Client: The target is a cupin domain from Mycobacteriaceae, and the site is awkward. Most of it is a sheet of strands lined with aromatic and aliphatic side chains, which want greasy partners and no buried charge. Around that greasy surface sit an arginine, a lysine and an aspartate, which want polar or charged partners. How does a 74-residue helical minibinder serve both? These are the two chains.

Target, the cupin domain: MTFFDIGQRGVDGVTKIEAANAYGQMADGRHGTFLRFTPGFVSPLHSHSADYAAVVIKGTMANYKPGETPIPLGPGGFWYQKGKQAHTTACVSETEGLIFLIQGVGFDAQIPPVTD
Binder, the starting design: SNPGELSDEEEEFIMAVAKKGRPPSPAEAAKFLKRILAIAENMKANGETDIDETIEDLKELVARNEALAEALAQ

Computed backbone of the complex, before any changes:
Amino acid sequence: MTFFDIGQRGVDGVTKIEAANAYGQMADGRHGTFLRFTPGFVSPLHSHSADYAAVVIKGTMANYKPGETPIPLGPGGFWYQKGKQAHTTACVSETEGLIFLIQGVGFDAQIPPVTD
Amino acid sequence: SNPGELSDEEEEFIMAVAKKGRPPSPAEAAKFLKRILAIAENMKANGETDIDETIEDLKELVARNEALAEALAQ
């Protein structure tokens, strides 16, 4: 399985996210998936249906709520994102970002956010 | 155990560590990065292309965190 474009674009309309599914089914169940980010990617404000954990492998990432100062996370850093919570994910390095995403149900993105 | 995926127990533990909002210890990071490395190596063994750099990055991260964990134990 090779990296494929998941159809998500940064706010610039050009930067993107690609995925390589390692186990399970990214779309519809428990899965582990590598995500690769264009340098400088900044997501629109969004939410997901379900929680996930992410491990940074390459580059520097930030994951933050409205009003928060982004905290850079380098390789080996972990973050947790609660489902149904508005946030932004960014690749803040000038080089490609790579994470391993761990999720108990399928991946989605809701733009604009759907929150509880 | 399946070398190509995390067990349910491993997944639950990673989620719990990430939920704490604190950096993992070097020992915790090394443990989980080794599992991710094994998963990436399994993908390569099954014919996945475009994964070699990821494998090398993971090896470096594992080595770094093992060294830090050893230093802290002394």

Consultant: It divides the work. In the starting design, binder residues I14, F32, I36, I39 and M43 lie on the greasy part, against target residues such as F34, F78, F100 and I102. Binder residues E5, L6, D8 and E11 gather near the target's Y23 and R30, and binder E53 pairs with the target's K58. Everything here, structures and binding effects alike, is computed rather than measured, and any of it may be wrong.

Client: Start with helix 1. Binder E11 forms a salt bridge with the target's R30 and also packs against R30 and I102. What does E11→Q do?

Consultant: The mutation is predicted to be helpful: the design scores above the starting one and becomes the parent sequence. Q11 trades the salt bridge for hydrogen bonds to the target's Y23 and R30 and to the backbone of Q103, and it still packs on R30. A likely reason is that a neutral amide suits this mixed polar patch, though several neighboring contacts shift too.

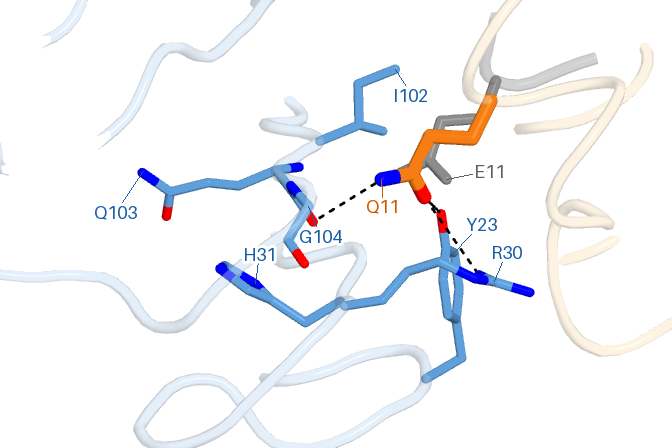
The E11→Q mutation, with the old side chain in gray, the new one in orange and the target's Y23, R30, H31, I102, Q103 and G104 in blue. Each close-up shows one of several predicted models, with close polar atoms joined by dashes; a bond that most other predictions lack is treated as absent in the text.

Client: Now helix 2. Binder L33 only grazes the target's V55. Suppose L33→Y puts a larger, partly polar ring there.

Consultant: Predicted affinity hardly moves, so the parent sequence stays. Y33 does pack on the target's V55 and G76, and its side chain hydrogen-bonds to the backbone of V56 and G76. Elsewhere, binder M15 loses its contact with I102, which may offset part of that gain.

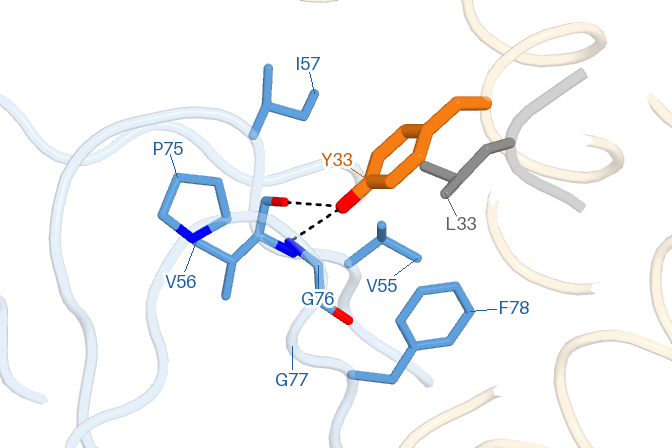
The L33→Y mutation beside the target's V55, V56, I57, P75, G76, G77 and F78.

Client: In the loop before helix 3, binder E48 packs on the target's M1, and its side chain hydrogen-bonds to the backbone of T2. What if E48→A removes the carboxylate?

Consultant: This one is predicted to be harmless, no better and no worse than the parent sequence, which is kept. A48 packs on T2 but has no side-chain hydrogen bond to offer. The lost bond probably contributes little, perhaps because it lies at the chain's end, away from the greasy center.

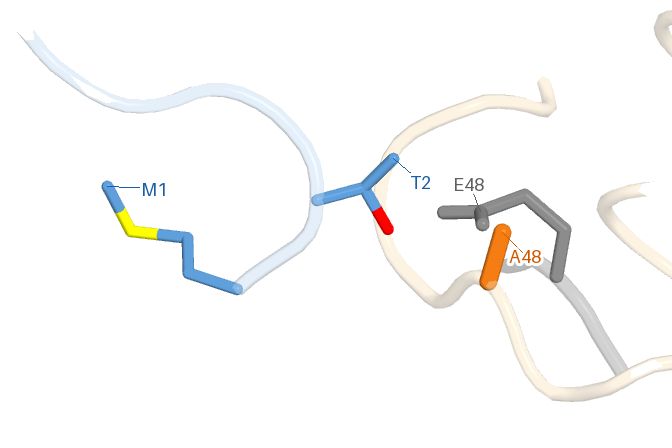
The E48→A mutation near the target's M1 and T2.

Client: Then keep the charge and shorten the arm. With E48→D, the same contacts to M1 and the T2 backbone are at stake.

Consultant: The design scores level with its parent, and nothing is carried forward. D48 still packs on M1, but its side chain now hydrogen-bonds to the backbone of M1 instead of T2. One polar contact replaces another, which fits the lack of change.

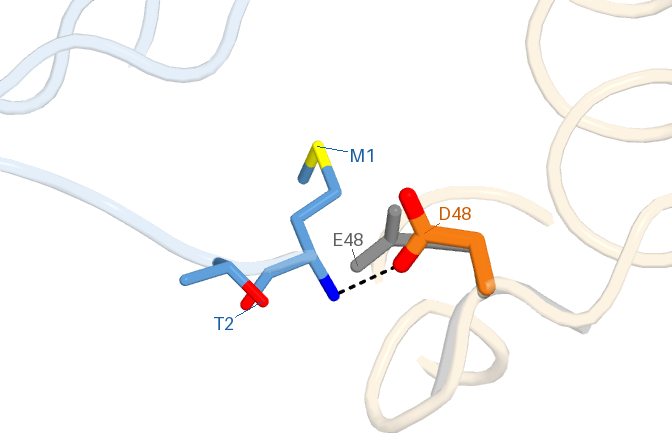
The E48→D mutation, drawn with the target's M1 and T2.

Client: Binder A40, on helix 2, sits lightly against the target's F34. Does A40→T, slightly bigger and with a hydroxyl, matter?

Consultant: Not noticeably: predicted binding is about the same, and the parent sequence remains. T40 packs more fully on F34, while binder I36 loses its own contact with that ring. The two changes plausibly cancel.

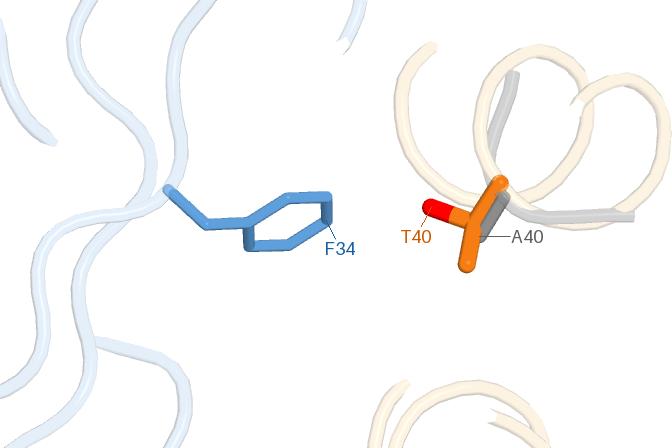
The A40→T mutation facing the target's F34.

Client: Binder D50 is a loop residue whose backbone hydrogen-bonds with the backbone of the target's M1. D50→G strips away the side chain altogether.

Consultant: The mutation is predicted to be neutral, so the parent sequence is unchanged. G50 keeps the same backbone-to-backbone bond with M1. Since that contact never depended on the aspartate side chain, losing the side chain may cost little.

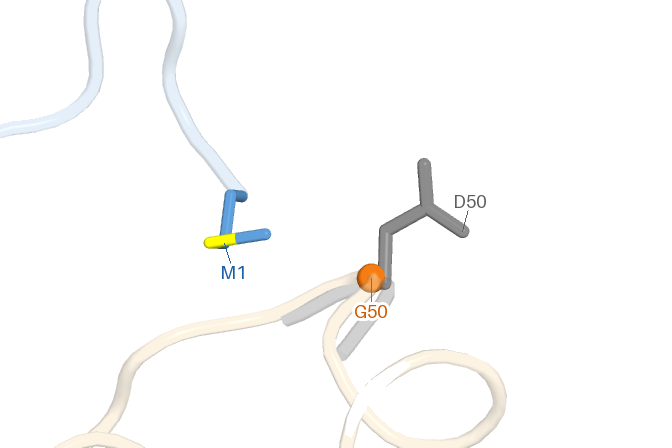
The D50→G mutation at the target's M1.

Client: Back to helix 2, where binder A29 packs on the target's F78. How does A29→G fare, with even that small methyl group gone?

Consultant: Predicted affinity stays where it was, and the parent sequence holds its place. G29 has no lasting contact with the target. Other binder residues also cover F78, including P24 and F32, so the methyl group is probably a minor part of that packing.

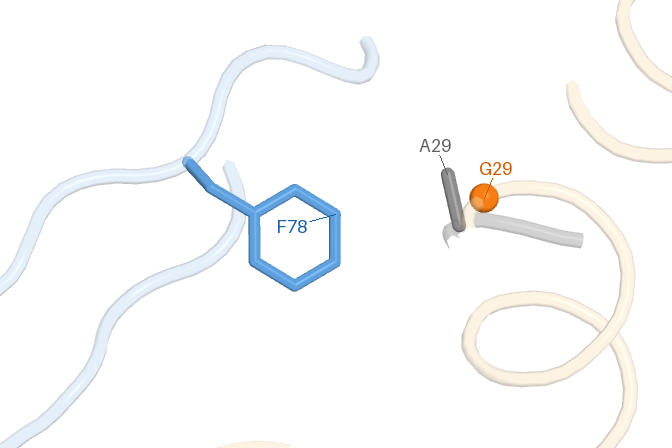
The A29→G mutation next to the target's F78.

Client: Binder L6 lies in the loop leading into helix 1. Its side chain packs on the target's Y23 and I102, and its backbone hydrogen-bonds to R30. What follows from L6→G?

Consultant: It is predicted to be strongly harmful. The design scores far below the parent sequence, which is retained. G6 only brushes Y23 and R30, the contact with I102 is gone, and so is the backbone bond to R30. The likely cause is the loss of a greasy side chain between two greasy target residues, though glycine's extra flexibility in a loop could add to the damage.

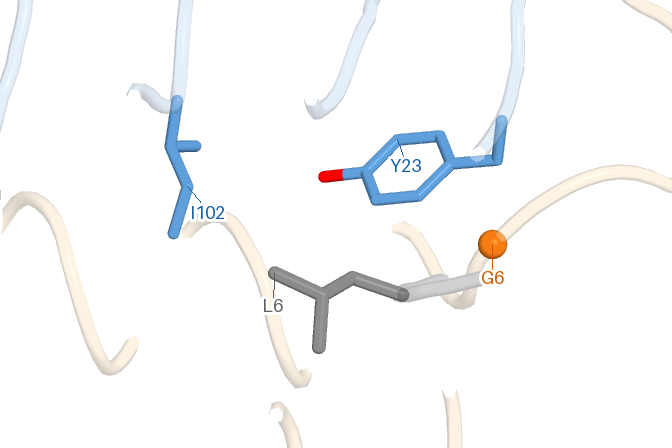
The L6→G mutation, with the target's Y23 and I102.

Client: Binder A18, in helix 1, packs on the target's Y80. What about A18→L, which offers much more greasy surface?

Consultant: The mutation is predicted to boost binding, and the design replaces its predecessor as the parent sequence, now carrying both Q11 and L18. L18 packs on F78 as well as Y80. Greater hydrophobic contact with two aromatic rings is the probable reason, even though binder residues I14, M15 and F32 each give up a contact nearby.

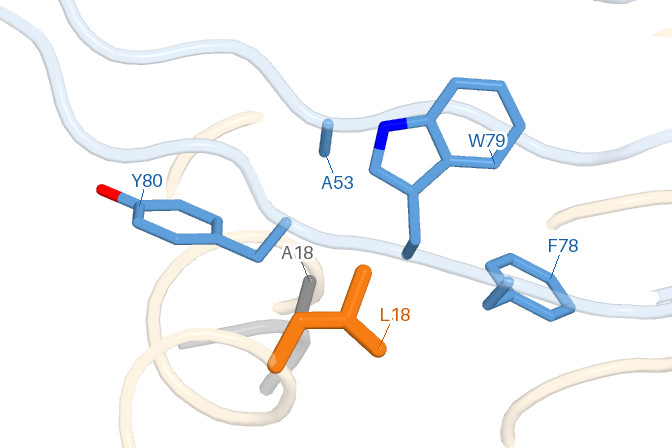
The A18→L mutation among the target's A53, F78, W79 and Y80.

Client: With L18 in place, return to position 11. Binder Q11 hydrogen-bonds to the target's Y23, R30 and the Q103 backbone, and packs on R30 and I102. Try Q11→S, a much shorter polar side chain.

Consultant: It scores neither clearly above nor clearly below the parent sequence, which therefore stands. S11 just skims Y23, R30 and I102, without the hydrogen bonds. In this background, the glutamine's contacts seem to be worth little overall, perhaps because other binder residues also hold R30.

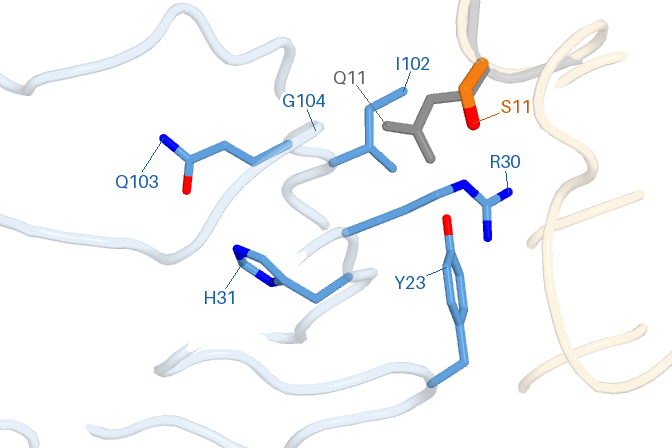
The Q11→S mutation near the target's Y23, R30, H31, I102, Q103 and G104.

Client: Binder D8 is one of those residues: it packs on the target's R30 and forms a salt bridge with it. D8→N keeps the size but drops the charge.

Consultant: Binding is predicted to be essentially unaltered, so D8 is kept. N8 still packs on R30, without the salt bridge. Binder E5 also pairs with this arginine in the parent sequence, which may be why one lost charge goes unnoticed.

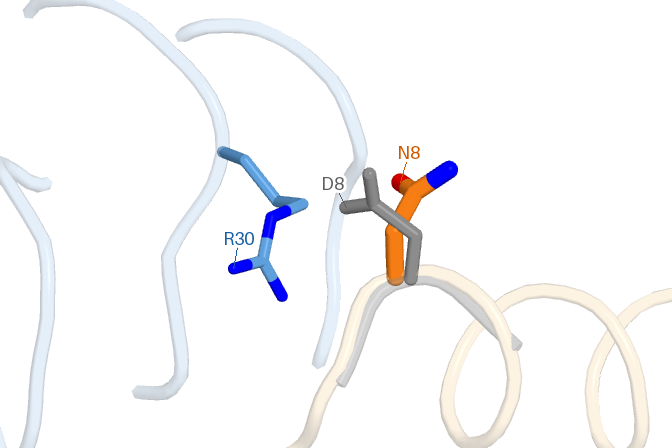
The D8→N mutation beside the target's R30.

Client: Binder I51, in the loop before helix 3, packs on the target's M1. Does I51→T, smaller and more polar, change the picture?

Consultant: Hardly. The mutation is predicted to be harmless, and the parent sequence goes forward as it is. T51 makes only slight contact with M1, so the isoleucine's packing there is probably a small share of the whole.

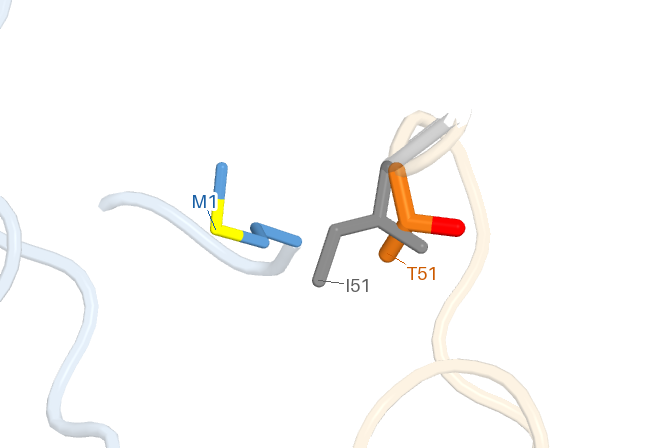
The I51→T mutation with the target's M1.

Client: On helix 3, binder D57 comes close to the target's I57 and K58 without really engaging either. What does D57→N do by removing the negative charge?

Consultant: Predicted affinity is flat, and the parent sequence is not replaced. N57 sits just as loosely beside I57 and K58. Binder E53 already forms a salt bridge with K58, so a second acid nearby may add little.

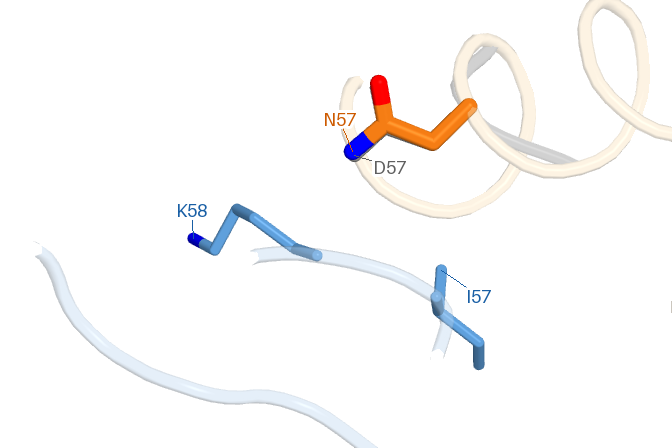
The D57→N mutation by the target's I57 and K58.

Client: Position 11 again, this time with a greasy side chain. Q11→L gives up every side-chain hydrogen bond to Y23, R30 and the Q103 backbone.

Consultant: The design comes out on a par with the parent sequence, and Q11 remains. L11 packs on the target's R30, I102 and Q103. Hydrophobic contact may stand in for the lost polar contacts, in a spot bordered by both kinds of chemistry.

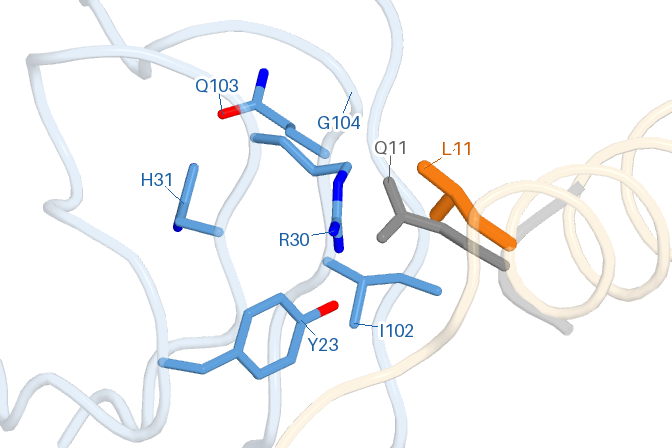
The Q11→L mutation surrounded by the target's Y23, R30, H31, I102, Q103 and G104.

Client: And D8→Y? It replaces the acid that pairs with the target's R30 with a large aromatic ring.

Consultant: No real difference is predicted, so the parent sequence keeps its aspartate. Y8 packs on R30, but the salt bridge is gone, and binder E5 loses its own salt bridge with R30 too. Packing of the ring against the arginine might compensate, but the contacts alone don't settle it.

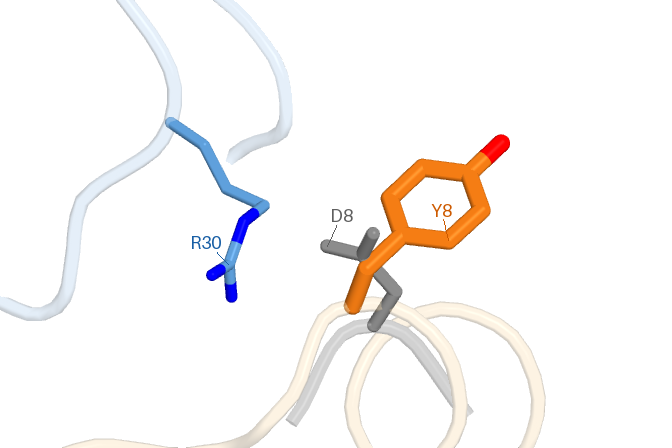
The D8→Y mutation at the target's R30.

Client: Binder P24 lies in the loop between helices 1 and 2 and packs on the target's F78. What if it becomes a long, charged side chain, P24→K?

Consultant: That is predicted to diminish binding severely: the design falls far below the parent sequence, which survives. K24 has no lasting contact with the target, and the whole binder settles differently. Binder E5 loses both Y23 and its salt bridge with R30, and L6 loses its backbone bond to R30. A positive charge is a poor match for a greasy ring, though losing proline's rigidity may matter as well.

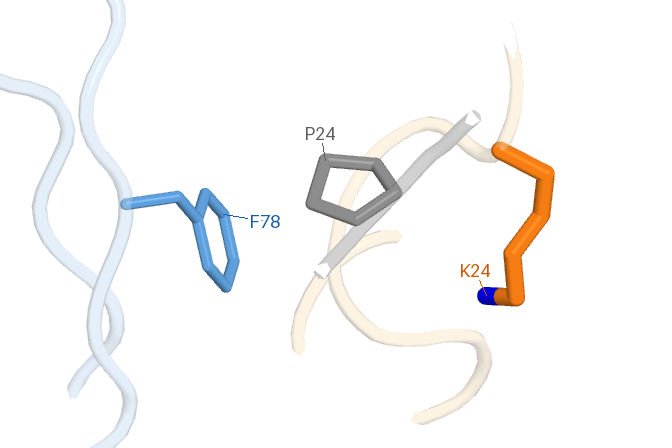
The P24→K mutation near the target's F78.

Client: One more at position 11. Q11→E brings back the acid of the starting design, now alongside L18, in place of the hydrogen bonds to Y23, R30 and the Q103 backbone.

Consultant: It is predicted to make no meaningful difference, and the parent sequence stays. E11 forms a salt bridge with the target's R30 in exchange for the glutamine's hydrogen bonds. One polar arrangement seems about as good as the other here, so the earlier gain from glutamine may depend on what surrounds it.

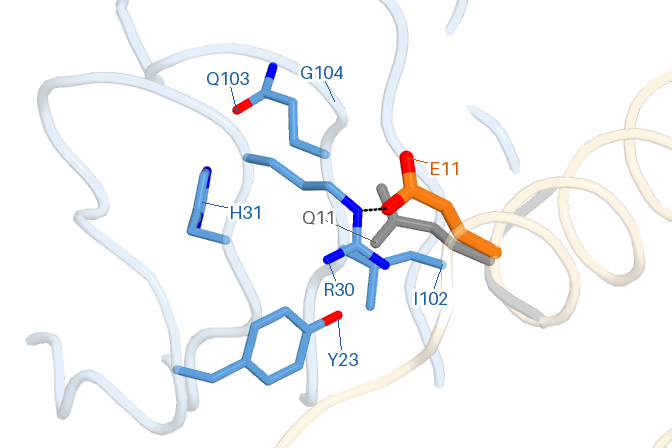
The Q11→E mutation, shown with the target's Y23, R30, H31, I102, Q103 and G104.

Client: Which design stands at the end?

Consultant: The one carrying E11→Q/A18→L. It scores far above the starting design, and its modelled interface is a confident one.

Final design: SNPGELSDEEQEFIMAVLKKGRPPSPAEAAKFLKRILAIAENMKANGETDIDETIEDLKELVARNEALAEALAQ

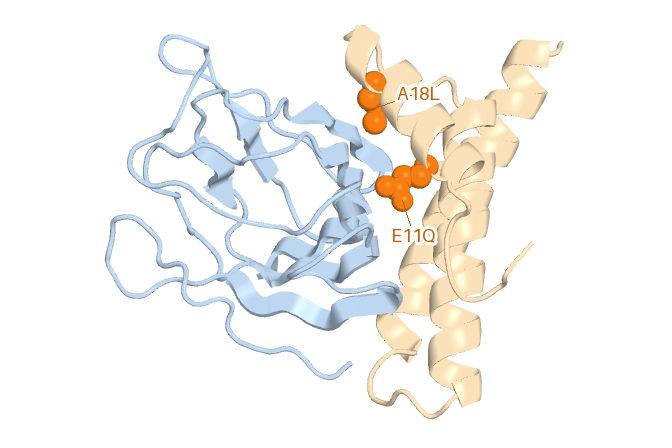
The whole final complex, with the target in pale blue, the binder in pale orange and the side chains that differ from the start as orange spheres.

Client: So what does this target want from a binder?

Consultant: The predictions favor greasy side chains over the target's aromatic surface. Position 18 does better with leucine than with alanine, against F78 and Y80. Position 6 needs more than glycine, and leucine serves it well between Y23 and I102. Position 24 favors proline over lysine beside F78. Only one replacement was tried at each of these three, so other greasy residues there remain open questions. Binder residues I14, F32, I36, I39 and M43 also cover the greasy center, but none was varied, so their importance is presumed from contacts alone.

Client: And the polar edge?

Consultant: It is more forgiving. Near R30, position 8 accepts an acid, an amide or an aromatic ring. Position 11 takes glutamine, glutamate, serine or leucine about equally well once L18 is present; glutamine's advantage appears only in the original background. Changes at 48, 50 and 51, around the target's first residues, have little predicted effect, and neither do those tried at 29, 33, 40 and 57.

Client: What should be avoided?

Consultant: Lysine at position 24 and glycine at position 6, the two large predicted losses. It is also unwise to count contacts as if each were worth the same: Y33 gains hydrogen bonds without a predicted benefit, and S11 loses them without a predicted cost. The predictions favor securing the greasy contacts first, then using the tolerant edge positions for other needs.